# Notebook: a nanobody against an archaeal UbiX-family flavin prenyltransferase

## The starting design

The target is a UbiX-family flavin prenyltransferase from Archaea, and the chain shown may be one domain of it. Enzymes of this family make the prenylated flavin cofactor used by UbiD-type decarboxylases.

Target sequence: MNIVVGITGASGYRLAHEVVRGLGEHEVNVHLITTKPAETIAAIEGENPERTRELAYRHYREDELEACISSSTCPMDGMVIVPCSLKSLSAITHGYCNNLIIRCAENMLRMKKPLVVMPRETPLSAQALDNMAQLVRDGAIMLPPIIEYYTRPHTIEDLNHFFVGKVLDTFAIKHNYPKWRGIR

The binder is a nanobody of 124 residues. Both chains are numbered sequentially as shown, not by an antibody scheme.

Starting binder sequence: QVQLQESGGGLVQTGGSLRLSCKASGRTSSIYRMAWSRQAPGKQREFVASISLESGYTYYSGSVKGRFTVSRDNAKETVYLQMNDLKPEDSAVYYCAASRQEYNALASRYYDYWGRGTQVTVSS

Here is the predicted structure of the unmutated complex.
């Protein structure tokens, strides 16, 4: 299974790292693309992007438009954008393919392959909400990393692992990450 | 070509410890990362731990994190797996592996060279 992971310039680099790790641990070939703003966020948040790249099958620059994954004929099984900045959200919604992440996302939409978008912003503007609604109508899975307490998380890792599980569920991958099981 | 030779396997009681060794020989300058995987009867081979020979950075599977430690001695071209607090489910053939690549740290199927394995048996 080959999944593209795009990391863009919004808060939550550790969540992105844990998504890459979770996919890699479940035998997924991760095709990783990281924007320059995302690397700046990683540094601010005390994260090292090289630790994330080591987990990937292949790493690409955002300007590497000659890469196989920029073509709709390259056999990718889906894509996750984590975190998705509002800039990237808008670019995907309006087909403004100015980098490799947006190009790959457009390919997923037009080829009807799974596209998980994890926008991180609060509060949200009407324009951002309209863009999210339009992407869902276009077939994207909108998965904002809204915190949950039902699984009784004790650490940031616990919070992030809940969302790693949600991403794996989207690709029908069995896993043991925390999930809500309801009240007995 | 690179040859990998594991040693240190054996029988141990639950809660015990073992230390595995893997010595690399041949064209070892081409190796970038070394790893341990294991396979129990009737199960698929699973990743256990890896270490970059350049940076020393390590990765562990969730099932062994906190109990197992991978380390290296580049002068001896050897990596070690210290296994503490052993459980019956840790019983398996343990394989050493080496990769000519730094990436795919968790994907054992992309490792280029493999040892013959050493048996670890943890009794109740």
């Amino acid at each position: 299974m080959n999944i593209v992971v795009g990391i863009t310039g919004a808060s939550g680099y550790r969540l992105a790292h844990e998504v890459v790790r979770g996919l890699g641990e479940h035998e997924v070939n991760v095709h990783l693309i990281t924007t320059k703003p995302a690397e700046t966020i990683a540094a601010i948040e005390g994260e090292n992007p090289e630790r994330t790249r080591e987990l990937a099958y292949r790493h690409y620059r955002e300007d590497e438009l000659e890469a196989c994954i920029s073509s709709s004929t390259c056999p990718m099984d889906g894509m996750v954008i984590v975190p998705c900045s509002l800039k990237s959200l808008s670019a995907i919604t309006h087909g403004y393919c100015n980098n490799l992440i947006i190009r790959c996302a457009e390919n997923m939409l037009r080829m009807k392959k799974p596209l998980v978008v994890m926008p991180r912003e609060t509060p949200l503007s009407a324009q951002a909400l309209d863009n999210m609604a339009q992407l869902v109508r276009d077939g994207a899975i909108m998965l904002p990393p809204i915190i949950e307490y039902y699984t009784r998380p004790h650490t940031i890792e616990d919070l992030n692992h809940f969302f790693v599980g949600k991403v794996l569920d989207t690709f029908a991958i069995k896993h043991n990450y925390p999930k809500w099981r309801g009240i007995r | 070509q690179v040859q990998l030779q594991e040693s240190g396997g054996g029988l141990v009681q639950t809660g015990g410890s073992l230390r595995l060794s893997c010595k690399a020989s041949g064209r070892t300058s081409s190796i970038y990362r070394m790893a341990w995987s294991r396979q129990a009867p009737g199960k698929q081979r699973e990743f256990v731990a890896s270490i970059s020979l350049e940076s020393g950075y390590t990765y562990y599977s969730g099932s062994v994190k906190g109990r197992f430690t991978v380390s290296r001695d580049n002068a001896k071209e050897t990596v070690y797996l210290q296994m503490n607090d052993l459980k019956p489910e840790d019983s398996a053939v343990y394989y050493c592996a080496a990769s000519r690549q730094e990436y795919n740290a968790l994907a054992s199927r992309y490792y280029d060279y493999w040892g013959r394995g050493t048996q670890v048996t943890v009794s109740s």

Every structure and every outcome here is computed; no laboratory affinity measurement backs any of them.

In the starting model, the nanobody covers a surface rich in glutamates. From CDR1, binder R33 forms a salt bridge with target E54. In CDR2, Y57 rests on R51, while Y59 hydrogen-bonds to E54 and to the backbone of R51. In CDR3, N104 and A105 pair backbone to backbone with E54, and N104 also reaches A56 this way. L106 sits against L55, R109 forms a salt bridge with E27, and Y110 hydrogen-bonds to N29.

Each mutant below is compared with the baseline, the best design so far, and replaces it only if it is predicted to be better.

## N104->G + R109->K

Both swaps are in CDR3. N104 pairs through its backbone with target E54 and A56, and its side chain lies against Y57. R109 holds E27 by a salt bridge and hydrogen-bonds to N29.

The predicted effect is negative, and the baseline stays. The model gives no clear placement for the mutant, so its new contacts can't be read. Glycine removes the side chain that rested on Y57, which may matter in this setting.

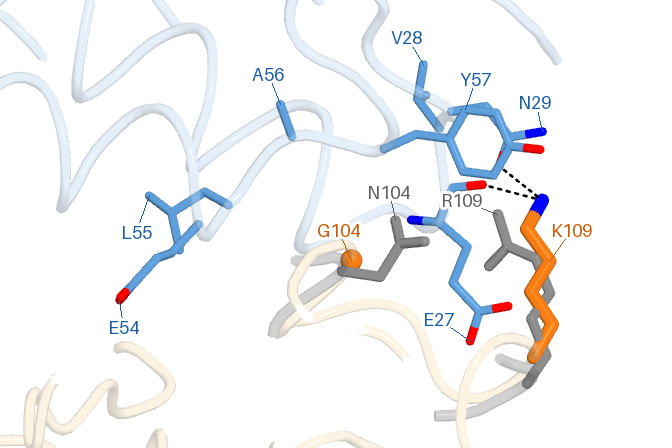
Close-up of N104->G + R109->K near target E27, N29, E54 and Y57, with the old side chains gray, the new ones orange and the target's residues blue. Throughout, dashed lines are the polar contacts of just the one model drawn; a bond that most other predictions lack is treated as absent in the text.

## Y57->F + R109->K

R109 is swapped again, now with Y57, the CDR2 residue that rests on target R51.

This pair is predicted to be advantageous and becomes the new baseline. F57 now lies against both E50 and R51, while K109 only grazes E27 and N29. Elsewhere, S55 gains a hydrogen bond to E54, and the backbone of T58 gains one to R51. Phenylalanine keeps the aromatic ring, which is probably what this spot uses, though the two swaps can't be separated.

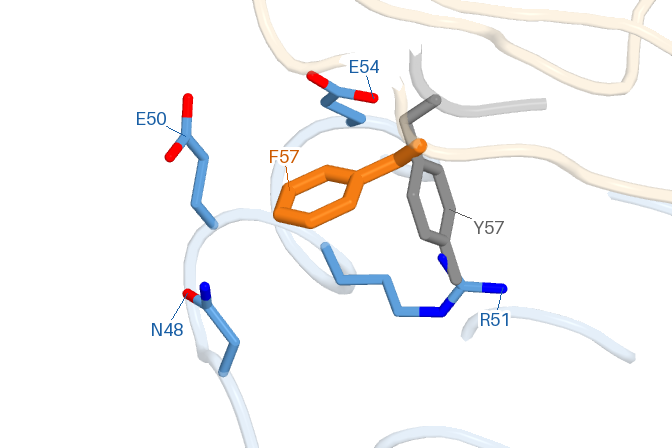
Close-up of Y57->F beside target N48, E50, R51 and E54.

## S52->H + Y103->K

In the baseline, S52 of CDR2 comes only loosely near target E54. Y103 of CDR3 rests on R53 and E54.

The predicted effect is strongly negative, so the baseline is unchanged. No reliable pose emerges. Lysine at 103 would bring positive charge close to R53, a possible source of repulsion, but the histidine may share the blame.

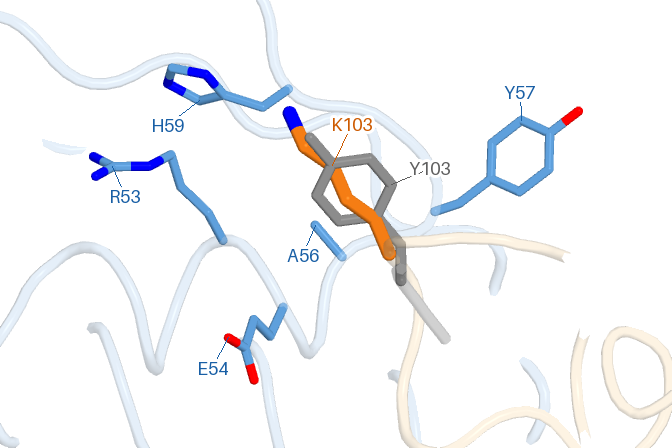
Close-up of Y103->K near target R53, E54, Y57 and H59.

## S55->K

This is a single swap in CDR2, where S55 hydrogen-bonds to target E54.

It is predicted to be highly advantageous, and the mutant becomes the baseline. K55 gives up the bond to E54 and forms a salt bridge with E50, while Y32 and F57 of the binder now settle against E54. The likely reason is charge: a positive lysine suits a negative glutamate. With no second swap, the gain belongs to this one.

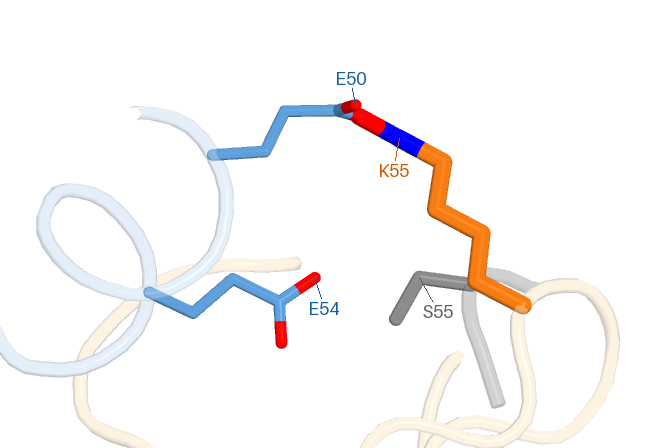
Close-up of S55->K with target E50 and E54.

## N104->G + A105->P

N104 still pairs through its backbone with target E54 and A56 and touches Y57. Its neighbour A105 pairs with E54 and leans on it.

The predicted effect is positive, and the pair is carried forward. G104 keeps both backbone partners. P105 loses its bond with E54 but nestles against G24, A56 and Y57. S52 now hydrogen-bonds to E54 and Y103 rests on it, whereas Y32 and R33 let go of it. K65 also ends up near R14, a pairing of like charges. Proline's nonpolar ring may replace the Y57 contact that glycine gives up, but credit can't be divided.

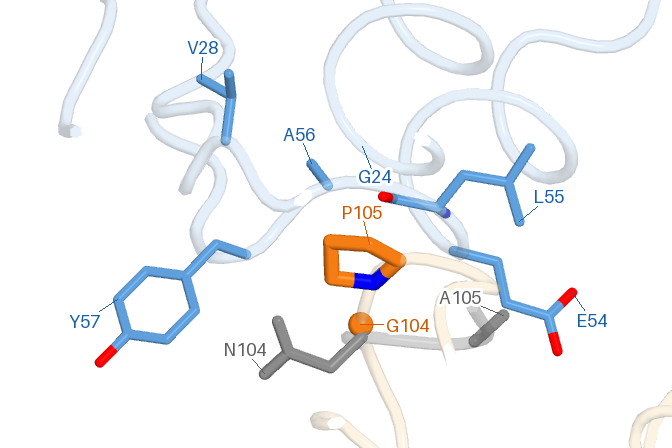
Close-up of N104->G + A105->P near target G24, E54, A56 and Y57.

## Y59->L + Y103->M

Y59 of CDR2 touches target R51, E54 and L55, with hydrogen bonds to E54 and to the backbone of R51. Y103 lies against E54 and H59.

Together the swaps are predicted to be severely damaging, and the baseline holds. The mutant has no dependable pose. Leucine can't form the hydrogen bonds that tyrosine's hydroxyl allows, a plausible part of the loss.

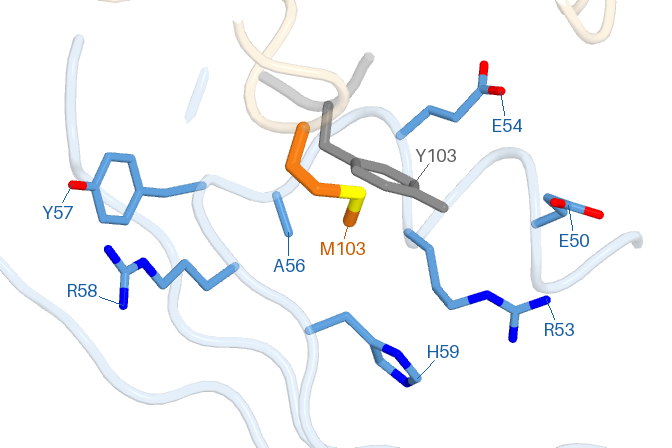
Close-up of Y103->M near target E50, R53, E54 and H59.

## G104->V + Y110->S

G104 pairs through its backbone with target E54 and A56. Y110, later in CDR3, hydrogen-bonds to N29 and to the backbone of E27 and V28, and its ring covers E27 and Y57.

A large negative effect is predicted, so nothing is carried forward. The modelled placement is too uncertain to read. Serine has no ring to cover E27 and Y57, which probably hurts; valine's share is unknown.

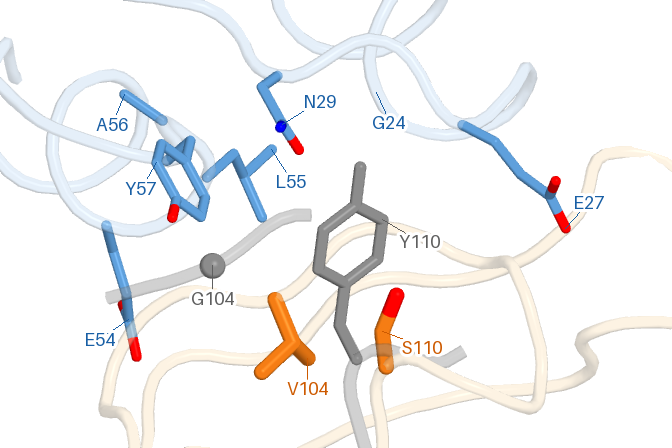
Close-up of G104->V + Y110->S, the mutant laid onto the earlier design's pose, near target E27, N29, E54 and Y57.

## Y59->L + G104->A

Y59->L returns with a different partner. Y59 bonds to target E54 and the R51 backbone, and G104 pairs with E54 and A56.

This mutant, too, is predicted to be far worse than the baseline, which stays. Again no trustworthy pose appears. The lost hydroxyl at 59 remains a reasonable suspect, though alanine at 104 isn't cleared.

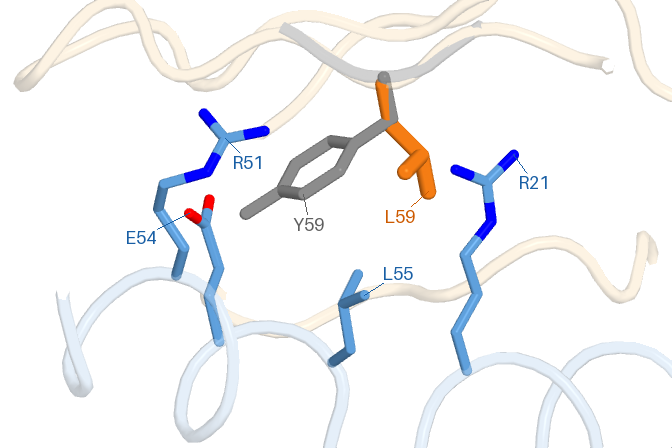
Close-up of Y59->L, the mutant laid onto the earlier design's pose, near target R21, R51, E54 and L55.

## Y103->M + A107->R

Y103 rests on target E54 and H59, and A107 sits against E25 and E27.

The predicted effect is strongly negative, and the baseline stands. Here the pose is readable. M103 moves to Y57, and R107 forms a salt bridge with E27. Y32 and R33 regain E54, but S52 loses its bond to E54 and G104 its bond to A56. These contacts don't explain so large a drop; they do show that an added salt bridge needn't bring a predicted gain.

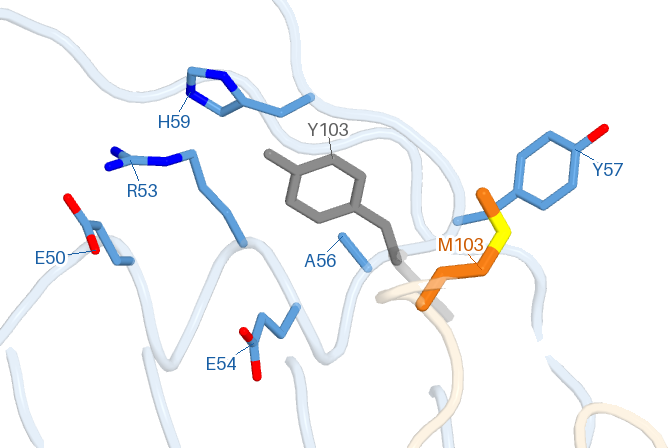
Close-up of Y103->M near target R53, E54, Y57 and H59.

## Y103->P + G104->S

These neighbours in CDR3 both meet target E54; Y103 also touches H59, and G104 also pairs with A56.

The pair is predicted to be damaging, though less drastically than some, and it is not kept. P103 lies against E54 and A56. S104 holds its backbone pairing with E54 but loses the one with A56. The contacts alone don't account for the result.

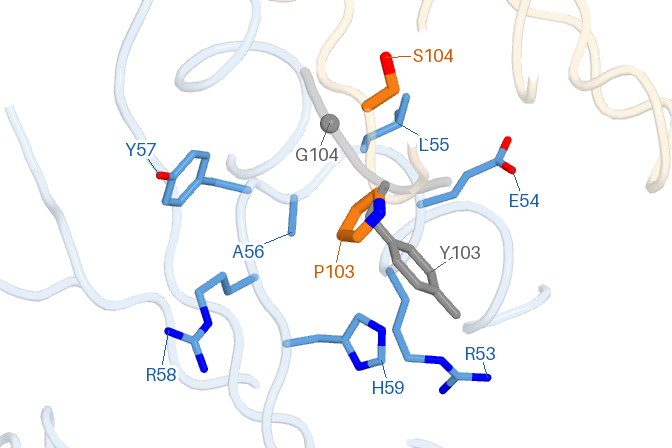
Close-up of Y103->P + G104->S near target R53, E54, A56 and H59.

## F57->N + K109->S

F57 spreads over target E50, R51 and E54. K109 now lies along E27 and hydrogen-bonds to its backbone.

The outcome is predicted to be much worse, leaving the baseline in place. No clear pose is found. Asparagine is polar and lacks the aromatic ring, so it probably replaces F57 poorly, but serine at 109 changes at the same time.

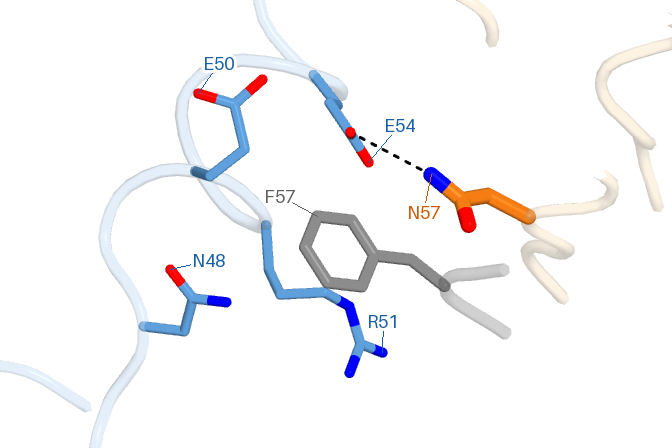
Close-up of F57->N near target N48, E50, R51 and E54.

## G104->L + K109->N

G104 pairs with target E54 and A56 through its backbone, and K109 holds E27.

Predicted to be severely damaging, this mutant is dropped. Its placement is unresolved. Asparagine is shorter than lysine and uncharged, so it may lose its hold on the negative E27; leucine's effect can't be told apart.

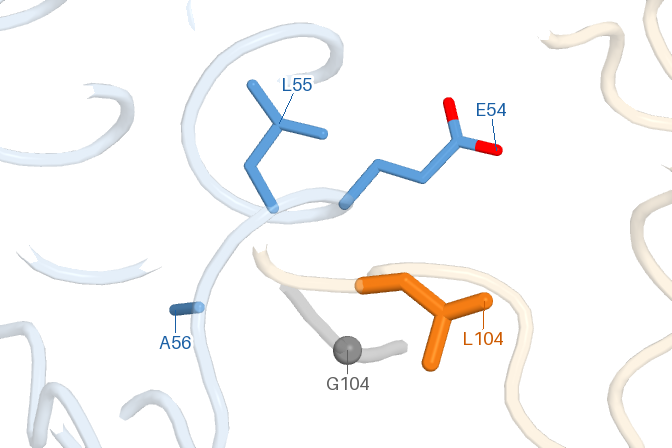
Close-up of G104->L, the mutant laid onto the earlier design's pose, near target E54, L55 and A56.

## Y103->G

Y103 is swapped alone, taking away the ring that rests on target E54 and H59.

The swap is predicted to be tolerated, with essentially no change, and the baseline is kept. G103 only brushes E54 and A56, and G104 loses its bond to A56. The tyrosine ring therefore seems to contribute little here.

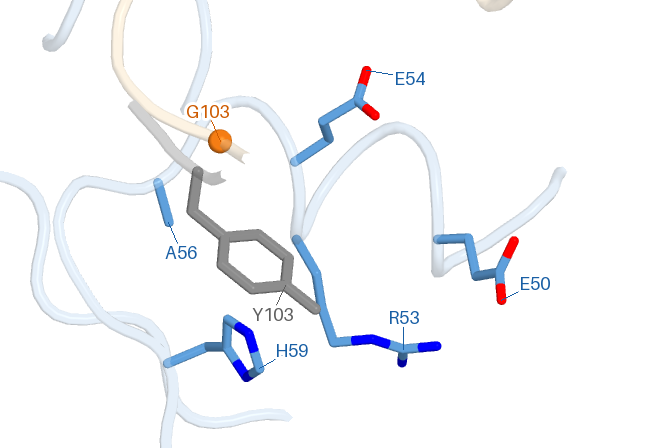
Close-up of Y103->G near target R53, E54, A56 and H59.

## R33->K + K55->T

R33 has no steady contact with the target in this baseline. K55 forms the salt bridge with target E50.

The predicted effect is strongly negative, and the baseline remains. The whole pose shifts, and neither K33 nor T55 finds a lasting partner. Threonine carries no charge and can't replace the salt bridge, which is the likeliest reason.

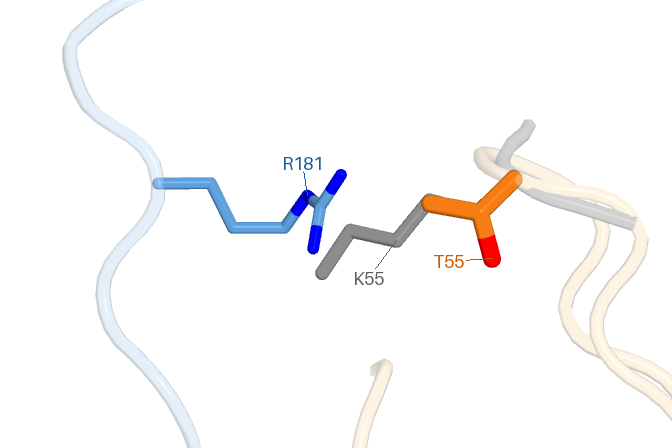
Close-up of K55->T, the old binder laid onto the new pose, with target R181.

## Y59->K + L106->Y

Y59 serves target R51, E54 and L55, while L106 of CDR3 fits against R21, E25 and L55.

A large loss is predicted, and the baseline is untouched. The model can't settle the mutant. Lysine at 59 would put positive charge near R51, possibly an unfavourable match, with tyrosine at 106 as a second suspect.

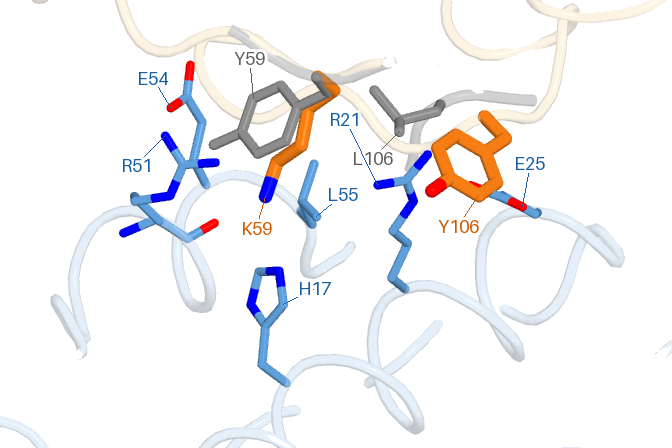
Close-up of Y59->K + L106->Y, the mutant laid onto the earlier design's pose, near target R21, E25, R51 and E54.

## F57->M + Y59->E

Both CDR2 aromatics change at once: F57 covers target E50, R51 and E54, and Y59 bonds to E54 and the R51 backbone.

This is predicted to be far worse, so the baseline stays. No firm pose results. Glutamate at 59 would face the like charge of E54, a probable penalty, though methionine also removes a ring.

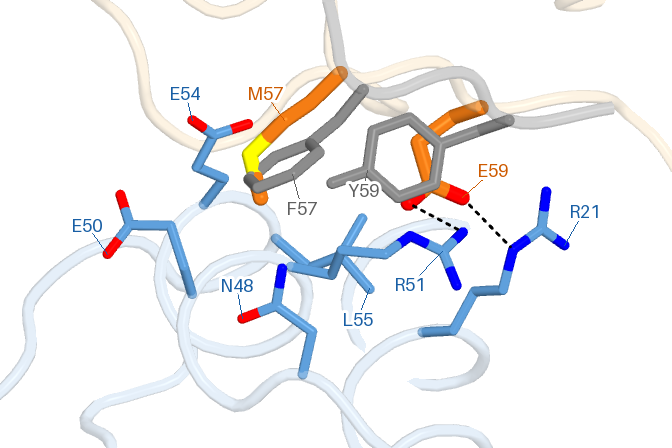
Close-up of F57->M + Y59->E near target E50, R51, E54 and L55.

## S52->Y + L106->Y

S52 hydrogen-bonds to target E54, and L106 sits among R21, E25 and L55.

The pair is predicted to be strongly damaging and is not adopted. The pose is again unclear. Tyrosine is much larger than serine and bulkier than leucine, so either site may lack room.

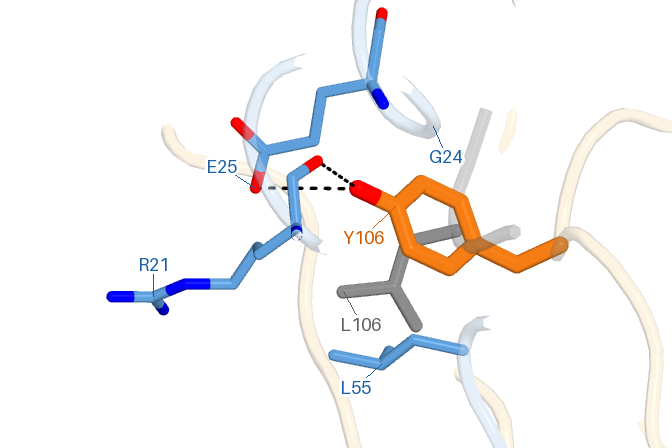
Close-up of L106->Y near target R21, G24, E25 and L55.

## The final design

The best design is the baseline set by N104->G + A105->P. It differs from the start by S55->K, Y57->F, N104->G, A105->P and R109->K, and is predicted to be far better than it.

Final binder sequence: QVQLQESGGGLVQTGGSLRLSCKASGRTSSIYRMAWSRQAPGKQREFVASISLEKGFTYYSGSVKGRFTVSRDNAKETVYLQMNDLKPEDSAVYYCAASRQEYGPLASKYYDYWGRGTQVTVSS

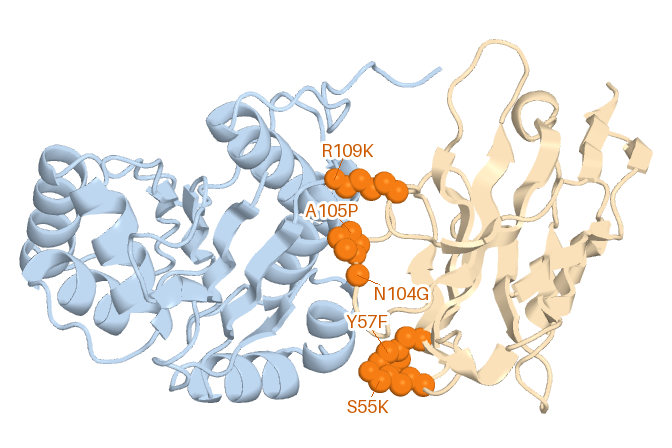
The whole final complex, target pale blue and binder pale orange, with the side chains that differ from the start as orange spheres.

## What this target wants from a binder

The predictions favor a binder that meets the target's glutamates with well-placed positive charge and surrounds them with aromatic and nonpolar contacts. Position 55 is the clearest case: lysine, facing E50, brings a large predicted gain on its own, and the mutant that replaces it with threonine fares far worse.

In CDR2, position 57 favors an aromatic ring over E50 and R51; asparagine and methionine both appear in failing pairs. Position 59 favors tyrosine, which combines a ring with hydrogen bonding. Leucine, lysine and glutamate there all come with large predicted losses, though always beside another swap. Serine at 52 is best left small, since histidine and tyrosine fail in pairs.

In CDR3, glycine at 104 works alongside proline at 105, but not in the first pair tried. Larger residues at 104 do poorly in the later background, always with a partner swap. Leucine at 106 suits the pocket by L55, and tyrosine there fails twice in pairs. Position 109 favors a long, positive side chain near E27, and Y110 is worth keeping for its contacts with E27, V28, N29 and Y57. Position 103 is more forgiving, as glycine alone changes almost nothing.

What to avoid is trading these contacts for short, uncharged or badly charged side chains, or assuming that one more salt bridge must help.